The site on this archaeal transcriptional regulator of the CopG/Arc/MetJ family posed a mixed chemical problem. Its helices and loops placed several arginines among exposed nonpolar side chains, so a binder had to accommodate positive charge and cover hydrophobic surface at the same time. All structures and binding effects described here were predicted by computation, not measured in a laboratory.

Target sequence: MSRTTATIPDDLTDLMEGAVDAGVFENKSDAIRHVLREYFEEHPNERVAAAIALYERGDVTLGTAARLADCNRFEMRDRLREEGVELRLGPEDMADARDEIETARNLE

Starting sequence of the 68-residue minibinder: SYDREFEIDIESKELFLRARDALAREFAEVPEPPYEAASDDKGRYAVVLDTDSPYALRAFEIVREILQ

Co-folded model of the target and the binder:
């Protein structure tokens, strides 16, 4: 759960408040969540584009990016490669992977 | 900072299923298992380890033993 702020034109604010008063939404926050959810459900290409941007920034793991894009990790991996984004999958060698896990735990 | 997950690609469906089943048995009582078993309909398989988990090394050793 996070907070964000936005400046919204008066006519849209009036519509949102009217919709809440009419019982279309429970409150303003419910209205905003509903509209955002519907947008990404109806716009899969924009959903994937957003997930790619988050992954490229380092904000999310591949697994999280795939969930945000509503696809499996292999499909997300394919799409990231098509976009030229470098994947962060960890070491390819099992011996190196063990050493990195032990190093990370000991530093914490 | 880097990702806190390691992806172990597994080419063999049979080895993947054995790794998945062994991990499920070992961590059946763990609320946050240290792994995710992933597959698709194109014959791609992977075990993904959560390196932040206190169980990560144990999960890794299970997979390593099956794959050797």
């Amino acid at each position: 759960m996070s907070r964000t702020t936005a400046t919204i034109p008066d006519d849209l604010t009036d519509l949102m408040e009217g919709a809440v008063d009419a019982g279309v939404f429970e409150n303003k926050s419910d209205a905003i969540r509903h509209v955002l959810r519907e947008y990404f459900e109806e716009h899969p290409n924009e959903r994937v584009a957003a997930a790619i941007a988050l992954y490229e920034r380092g904000d999310v793991t591949l697994g999280t990016a795939a969930r945000l894009a509503d696809c499996n990790r292999f499909e997300m991996r394919d799409r990231l490669r098509e976009e030229g984004v470098e994947l962060r999958l960890g070491p390819e060698d099992m011996a190196d992977a063990r050493d990195e896990i032990e190093t990370a735990r000991n530093l914490e | 900072s880097y990702d806190r997950e390691f992806e172990i690609d597994i080419e063999s469906k049979e080895l993947f299923l054995r790794a998945r089943d062994a991990l499920a048995r070992e961590f059946a009582e763990v609320p946050e298992p240290p792994y995710e078993a992933a597959s698709d309909d194109k014959g791609r398989y992977a075990v993904v380890l959560d390196t932040d988990s206190p169980y990560a090394l144990r999960a890794f050793e299970i997979v390593r033993e099956i794959l050797q």

The binder presented three strands and its second helix to the target. Each mutant was compared with the parent sequence, meaning the best design up to that point.

Glu65Asp, in the binder's second helix, was predicted to be tolerated, with essentially no change. Neither acid made a steady contact with the target, so shortening the side chain had little to disturb. The parent sequence stayed as it was.

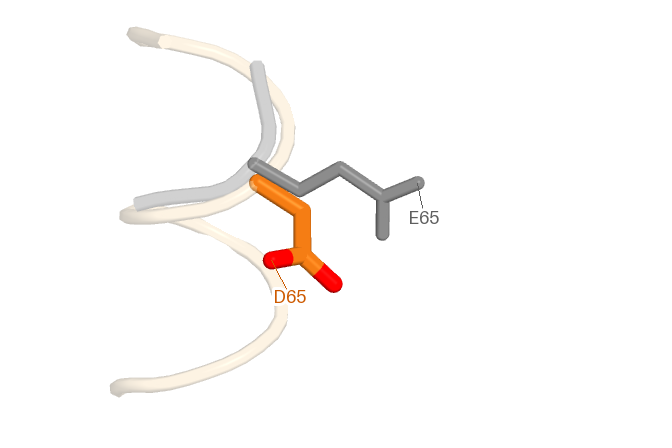
Glu65Asp, with no target residue near enough to draw; in all close-ups the old side chain is gray, the new one orange and target residues blue. In every panel, a dashed line is a polar contact in that particular model; the discussion ignores those that don't recur across predictions.

Glu7Gln with Val48Ala was predicted to be damaging. In the first strand, Glu7 had formed salt bridges with target Arg73 and Arg77 and paired backbones with target Leu89. Neutral Gln7 managed only a hydrogen bond to Arg73. In the third strand, Ala48 scarcely reached that arginine, against which valine had packed. A new salt bridge from binder Glu36 to Arg73 apparently could not compensate.

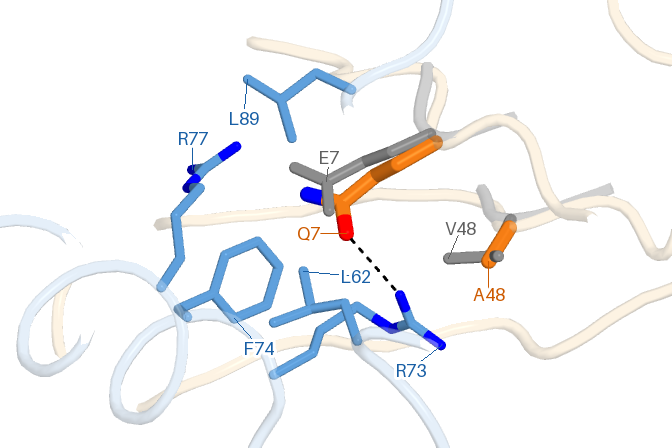
Glu7Gln and Val48Ala, with target Arg73, Arg77 and Leu89.

Asp40Phe, in the second strand, was predicted to be severely damaging. Asp40 had rested against target Phe74, where another ring might seem a natural partner, but the mutant could not be placed reliably on the target. The contacts gave no explanation.

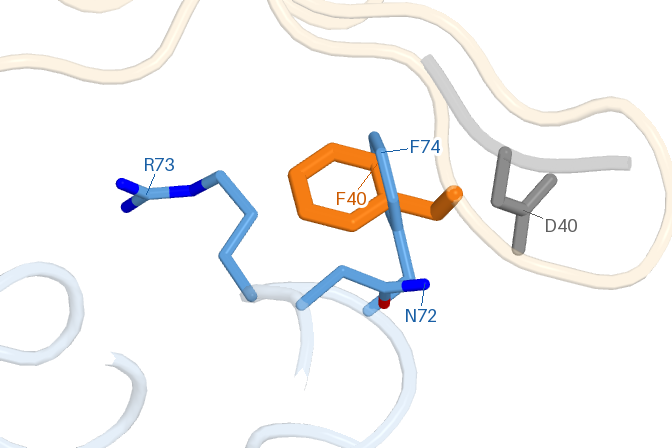
Asp40Phe laid onto the parent's pose, with target Asn72, Arg73 and Phe74.

The pair Arg4Glu and Asp40Glu was also predicted to be damaging. Loop position 4 had no steady partner with either charge, and Glu40 still lay against target Phe74. Elsewhere, binder Glu5 gained a hydrogen bond to the backbone of target Leu62, while binder Phe6 lost touch with target Ile101. Neither substitution could be singled out.

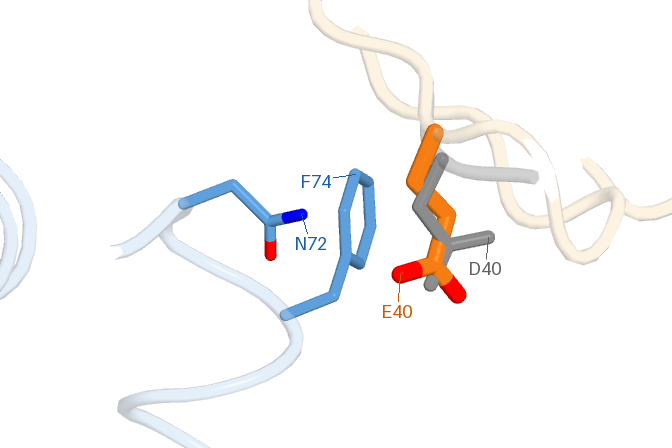
Asp40Glu, with target Asn72 and Phe74.

Together, Tyr2Ile, Phe6Glu and Arg44Trp were predicted to be highly damaging, and no dependable complex emerged. Tyr2 had only grazed the target, but Phe6 had covered target Gly90, Pro91, Ala97 and Ile101, a nonpolar patch ill suited to a carboxylate. Tryptophan also could not reproduce the salt bridge from binder Arg44 to target Asp78.

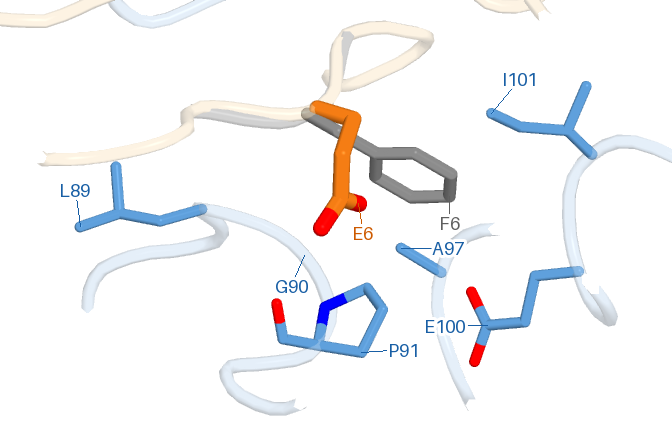
Phe6Glu laid onto the parent's pose, with target Gly90, Pro91, Ala97 and Ile101.

For Asp40Asn with Arg44Tyr, the prediction was again severe damage, with the binding mode left uncertain. Both original residues had packed against target Phe74. Replacing Arg44 removed a like charge near target Arg77, but also the means of pairing with target Asp78, which may have mattered more.

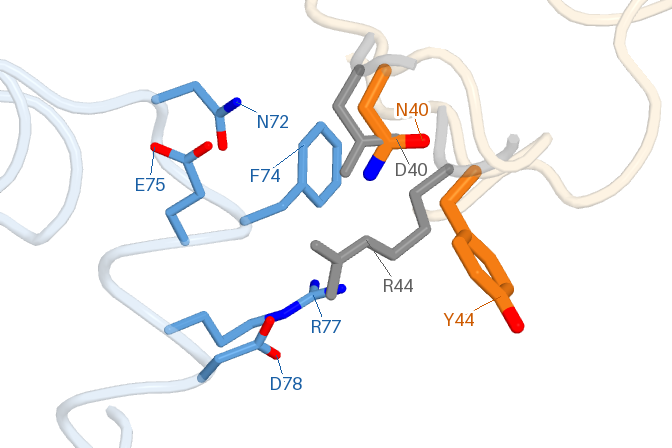
Arg44Tyr and Asp40Asn laid onto the parent's pose, with target Phe74, Arg77 and Asp78.

Ala46Arg was predicted to be strongly damaging and yielded no credible pose. The methyl group of this third-strand alanine had met target Phe74. A long cationic side chain probably found too little room there, and would have approached target Arg73 and Arg77.

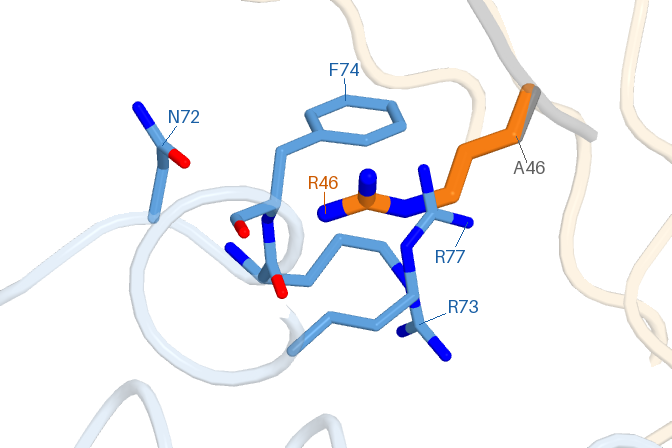
Ala46Arg laid onto the parent's pose, with target Arg73, Phe74 and Arg77.

Val48Asp proved very damaging in the prediction, leaving the binder without a well-defined position. Valine had packed against target Arg73. Although aspartate offered the opposite charge, it is costly to bury and less suited to a strand, which may explain the loss.

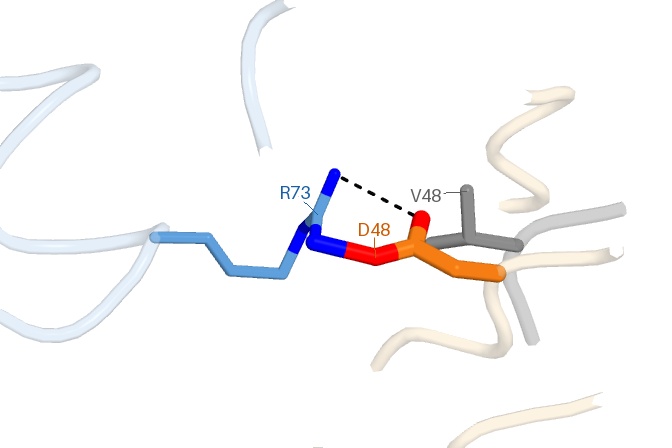
Val48Asp, with target Arg73.

Asp3Lys, in the N-terminal loop, was predicted to be advantageous. Asp3 had packed against target Thr61 and formed a salt bridge with target Arg88, whereas lysine merely brushed Thr61. The gain perhaps came from adjustments elsewhere: binder Glu5 and Ser39 acquired hydrogen bonds to target Leu62 and Asn72, respectively, and binder Phe6 traded target Ile101 for Met94. This mutant became the parent sequence.

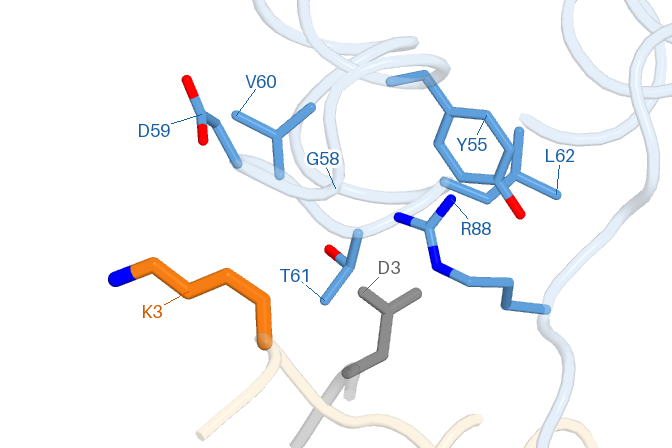
Asp3Lys, with target Thr61, Leu62 and Arg88.

Combining the reversion Lys3Asp with Phe60Trp was predicted to be damaging. The salt bridge to target Arg88 returned, but the new hydrogen bonds of binder Glu5 and Ser39 disappeared. In the second helix, Trp60 bonded to the backbone of target Met94 and lost phenylalanine's contact with target Ala97. The reversion alone might have accounted for the decline.

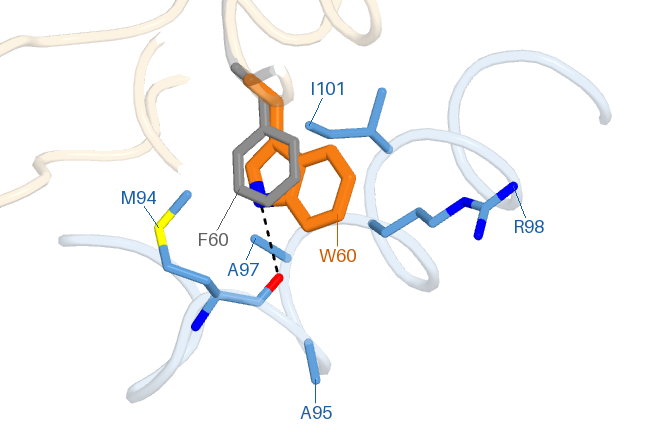
Phe60Trp, with target Met94, Ala97, Arg98 and Ile101.

Phe6Tyr with Glu61Asp was predicted to be advantageous. Tyrosine kept the ring against target Gly90, Pro91 and Ala97 and added a hydrogen bond to the Pro91 backbone, while the shorter Asp61 preserved the salt bridge to target Arg98. The new bond was a plausible contributor, although neither substitution was tested alone. Both were carried forward.

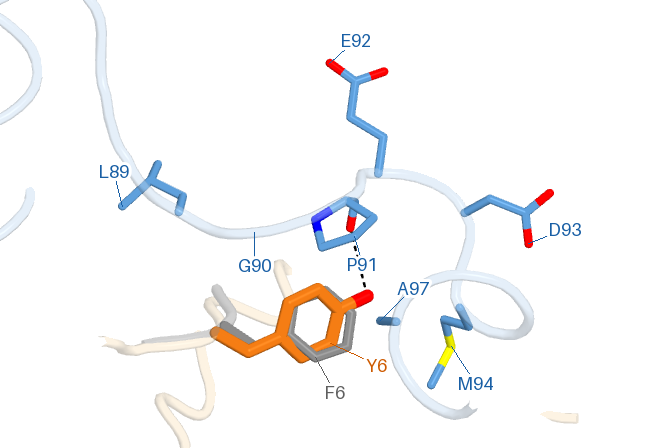
Phe6Tyr, with target Gly90, Pro91 and Ala97.

The triple substitution Glu5Tyr, Glu7Tyr and Leu57Glu was predicted to be severely damaging, and no trustworthy pose was found. It removed both first-strand carboxylates that had paired with target Arg73. It also introduced a charge where binder Leu57 had packed against target Arg98, Ile101 and Glu102, possibly repelling the last of these.

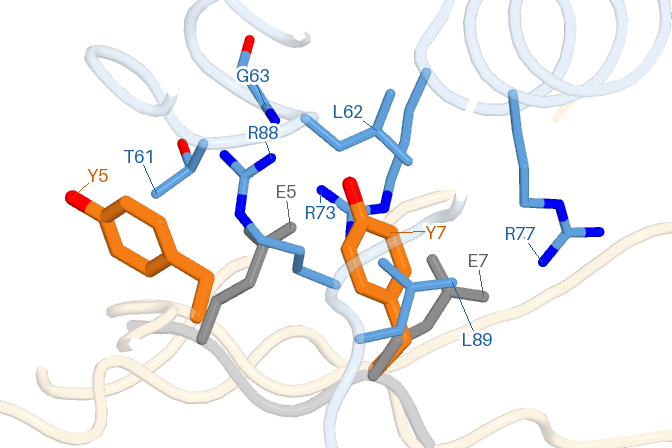
Glu5Tyr and Glu7Tyr laid onto the parent's pose, with target Leu62, Arg73, Arg77 and Leu89.

Asp50Tyr, Phe60Leu and Glu65Asp were jointly predicted to be advantageous. Positions 50 and 65 made no steady target contact before or after. Leu60 packed against target Met94, Ala97 and Arg98, exchanging Ile101 for Ala97, and the smaller side chain may have let the helix settle differently. Binder Arg4 gained a salt bridge to target Glu100, while binder Tyr6 reached target Asp93 and gave up its bond to Pro91. All three substitutions entered the parent sequence, their separate contributions unresolved.

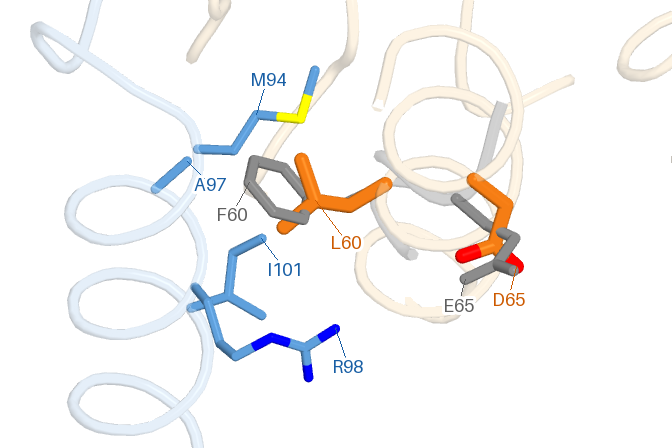
Phe60Leu and Glu65Asp, with target Met94, Ala97, Arg98 and Ile101.

Severe damage was predicted for Glu5Ile with Asp40Glu, and the complex could not be modelled with confidence. Isoleucine could supply neither the salt bridge from Glu5 to target Arg73 nor its hydrogen bond to target Leu62. Glu40, however, had already appeared in a damaging mutant and may have shared the responsibility.

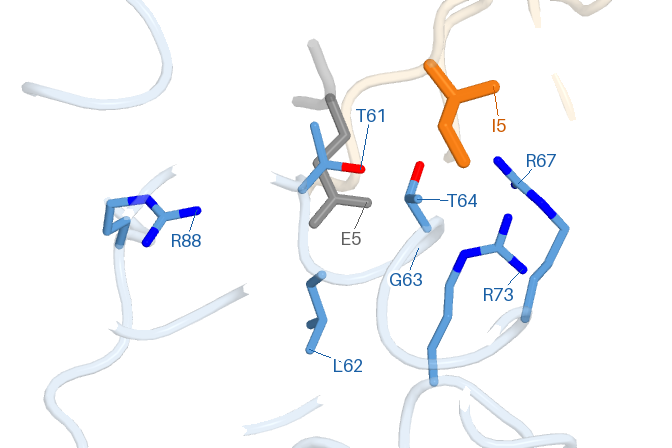
Glu5Ile, with target Thr61, Leu62 and Arg73.

Asp40Tyr was predicted to be highly damaging. The ring extended its packing beyond target Phe74 to Asn72 and Glu75, but binder Glu7 lost its backbone pairing and packing with target Leu89. Bulk at position 40 may have levered the sheet out of place, which would also fit the result with phenylalanine.

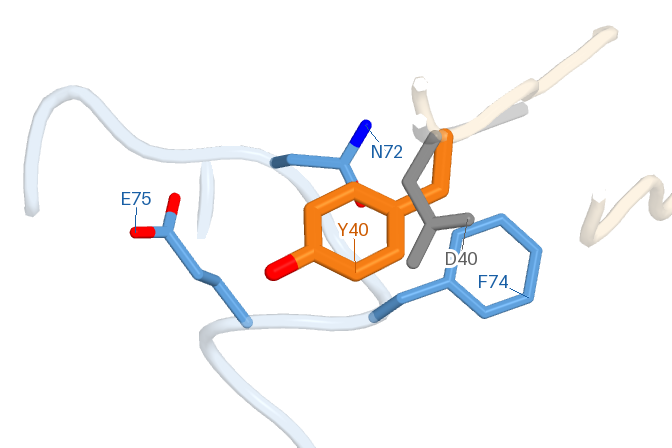
Asp40Tyr, with target Asn72, Phe74 and Glu75.

Glu5Arg with Leu57Phe was predicted to be strongly damaging, with no reliable pose. Arg5 put a positive charge where glutamate had paired with target Arg73. Phe57 brought a rigid ring to the spot where leucine had fitted among target Arg98, Ile101, Glu102 and Arg105. Either could have disrupted the interface.

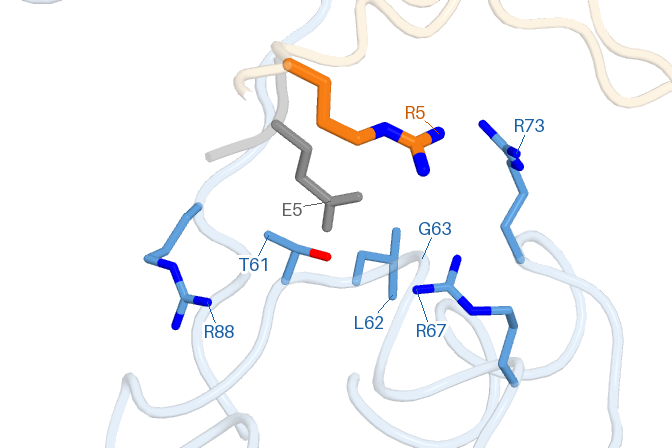
Glu5Arg, with target Leu62, Arg67, Arg73 and Arg88.

The mutant bearing Tyr45His, Val48Asp and Thr51Ile was predicted to be very damaging. Position 45 remained at the fringe of target Phe74. Asp48 did form a salt bridge with target Arg73 this time, and Ile51 replaced a hydrogen bond to target Glu100 with wider nonpolar packing. Yet binder Glu7 again parted from target Leu89, suggesting that the backbone pairing was worth more than these additions.

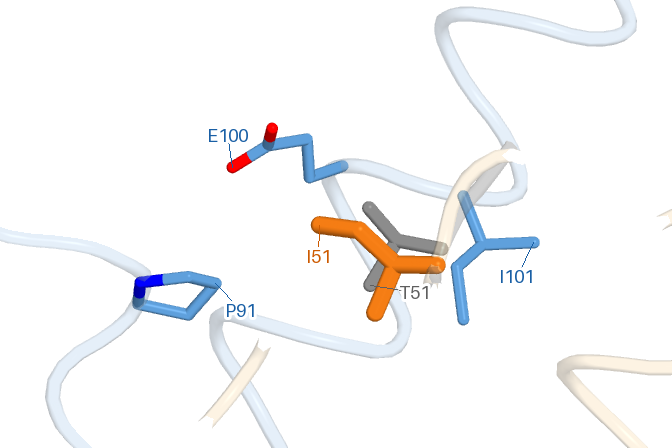
Thr51Ile, with target Pro91, Glu100 and Ile101.

Tyr6Ile with Arg64Asn was predicted to be severely damaging. Isoleucine still touched target Pro91 and Ala97, but lost tyrosine's packing against Asp93 and Met94 and the hydrogen bond it by then made to the Met94 backbone. Asn64 stayed against Met94 and removed a like charge near target Arg98. Any such relief was apparently outweighed, especially as binder Ser39 and Thr51 also lost their hydrogen bonds.

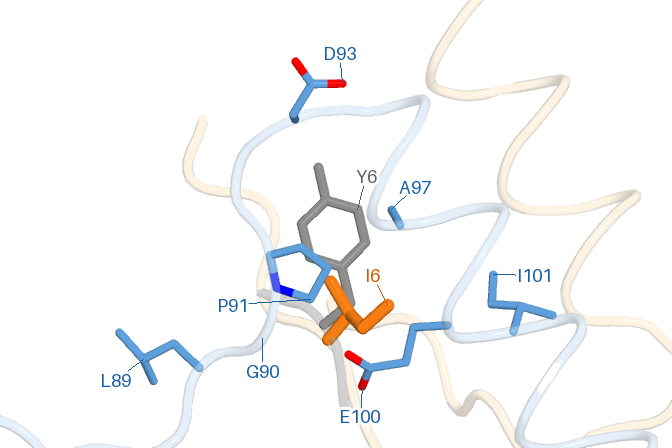
Tyr6Ile, with target Pro91, Asp93 and Ala97.

The best design thus carried Asp3Lys, Phe6Tyr, Asp50Tyr, Phe60Leu, Glu61Asp and Glu65Asp. It was predicted to be far better than the starting binder, and its interface was modelled with confidence.

Final sequence: SYKREYEIDIESKELFLRARDALAREFAEVPEPPYEAASDDKGRYAVVLYTDSPYALRALDIVRDILQ

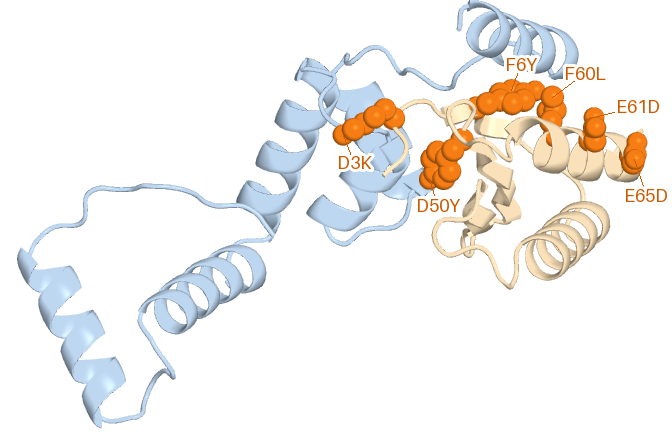
The final complex, with the target pale blue, the binder pale orange and side chains that differ from the start as orange spheres.

The predictions favored a binder whose first strand paired with the backbone of target Leu89 and presented glutamates at positions 5 and 7 to target Arg73, with Glu7 and Asp9 also engaging Arg77. Between the glutamates, position 6 suited an aromatic ring, tyrosine in the best design, against target Pro91 and Ala97. Around target Arg73 and Phe74, the preferred binder residues were compact: Asp40, Ala46 and Val48, with Arg44 reaching to target Asp78. In the second helix, leucines at 57 and 60 covered the target surface from Met94 to Arg105, and an acid at 61 paired with Arg98.

The changes to avoid were rings at position 40, arginine at 46, aspartate at 48 and, on the evidence of combined substitutions, loss of the first-strand glutamates or of the ring at 6. Salt bridges were not automatically beneficial, since lysine was favored over an ion-paired aspartate at position 3, and extra contacts did not rescue any mutant that lost the backbone pairing with target Leu89.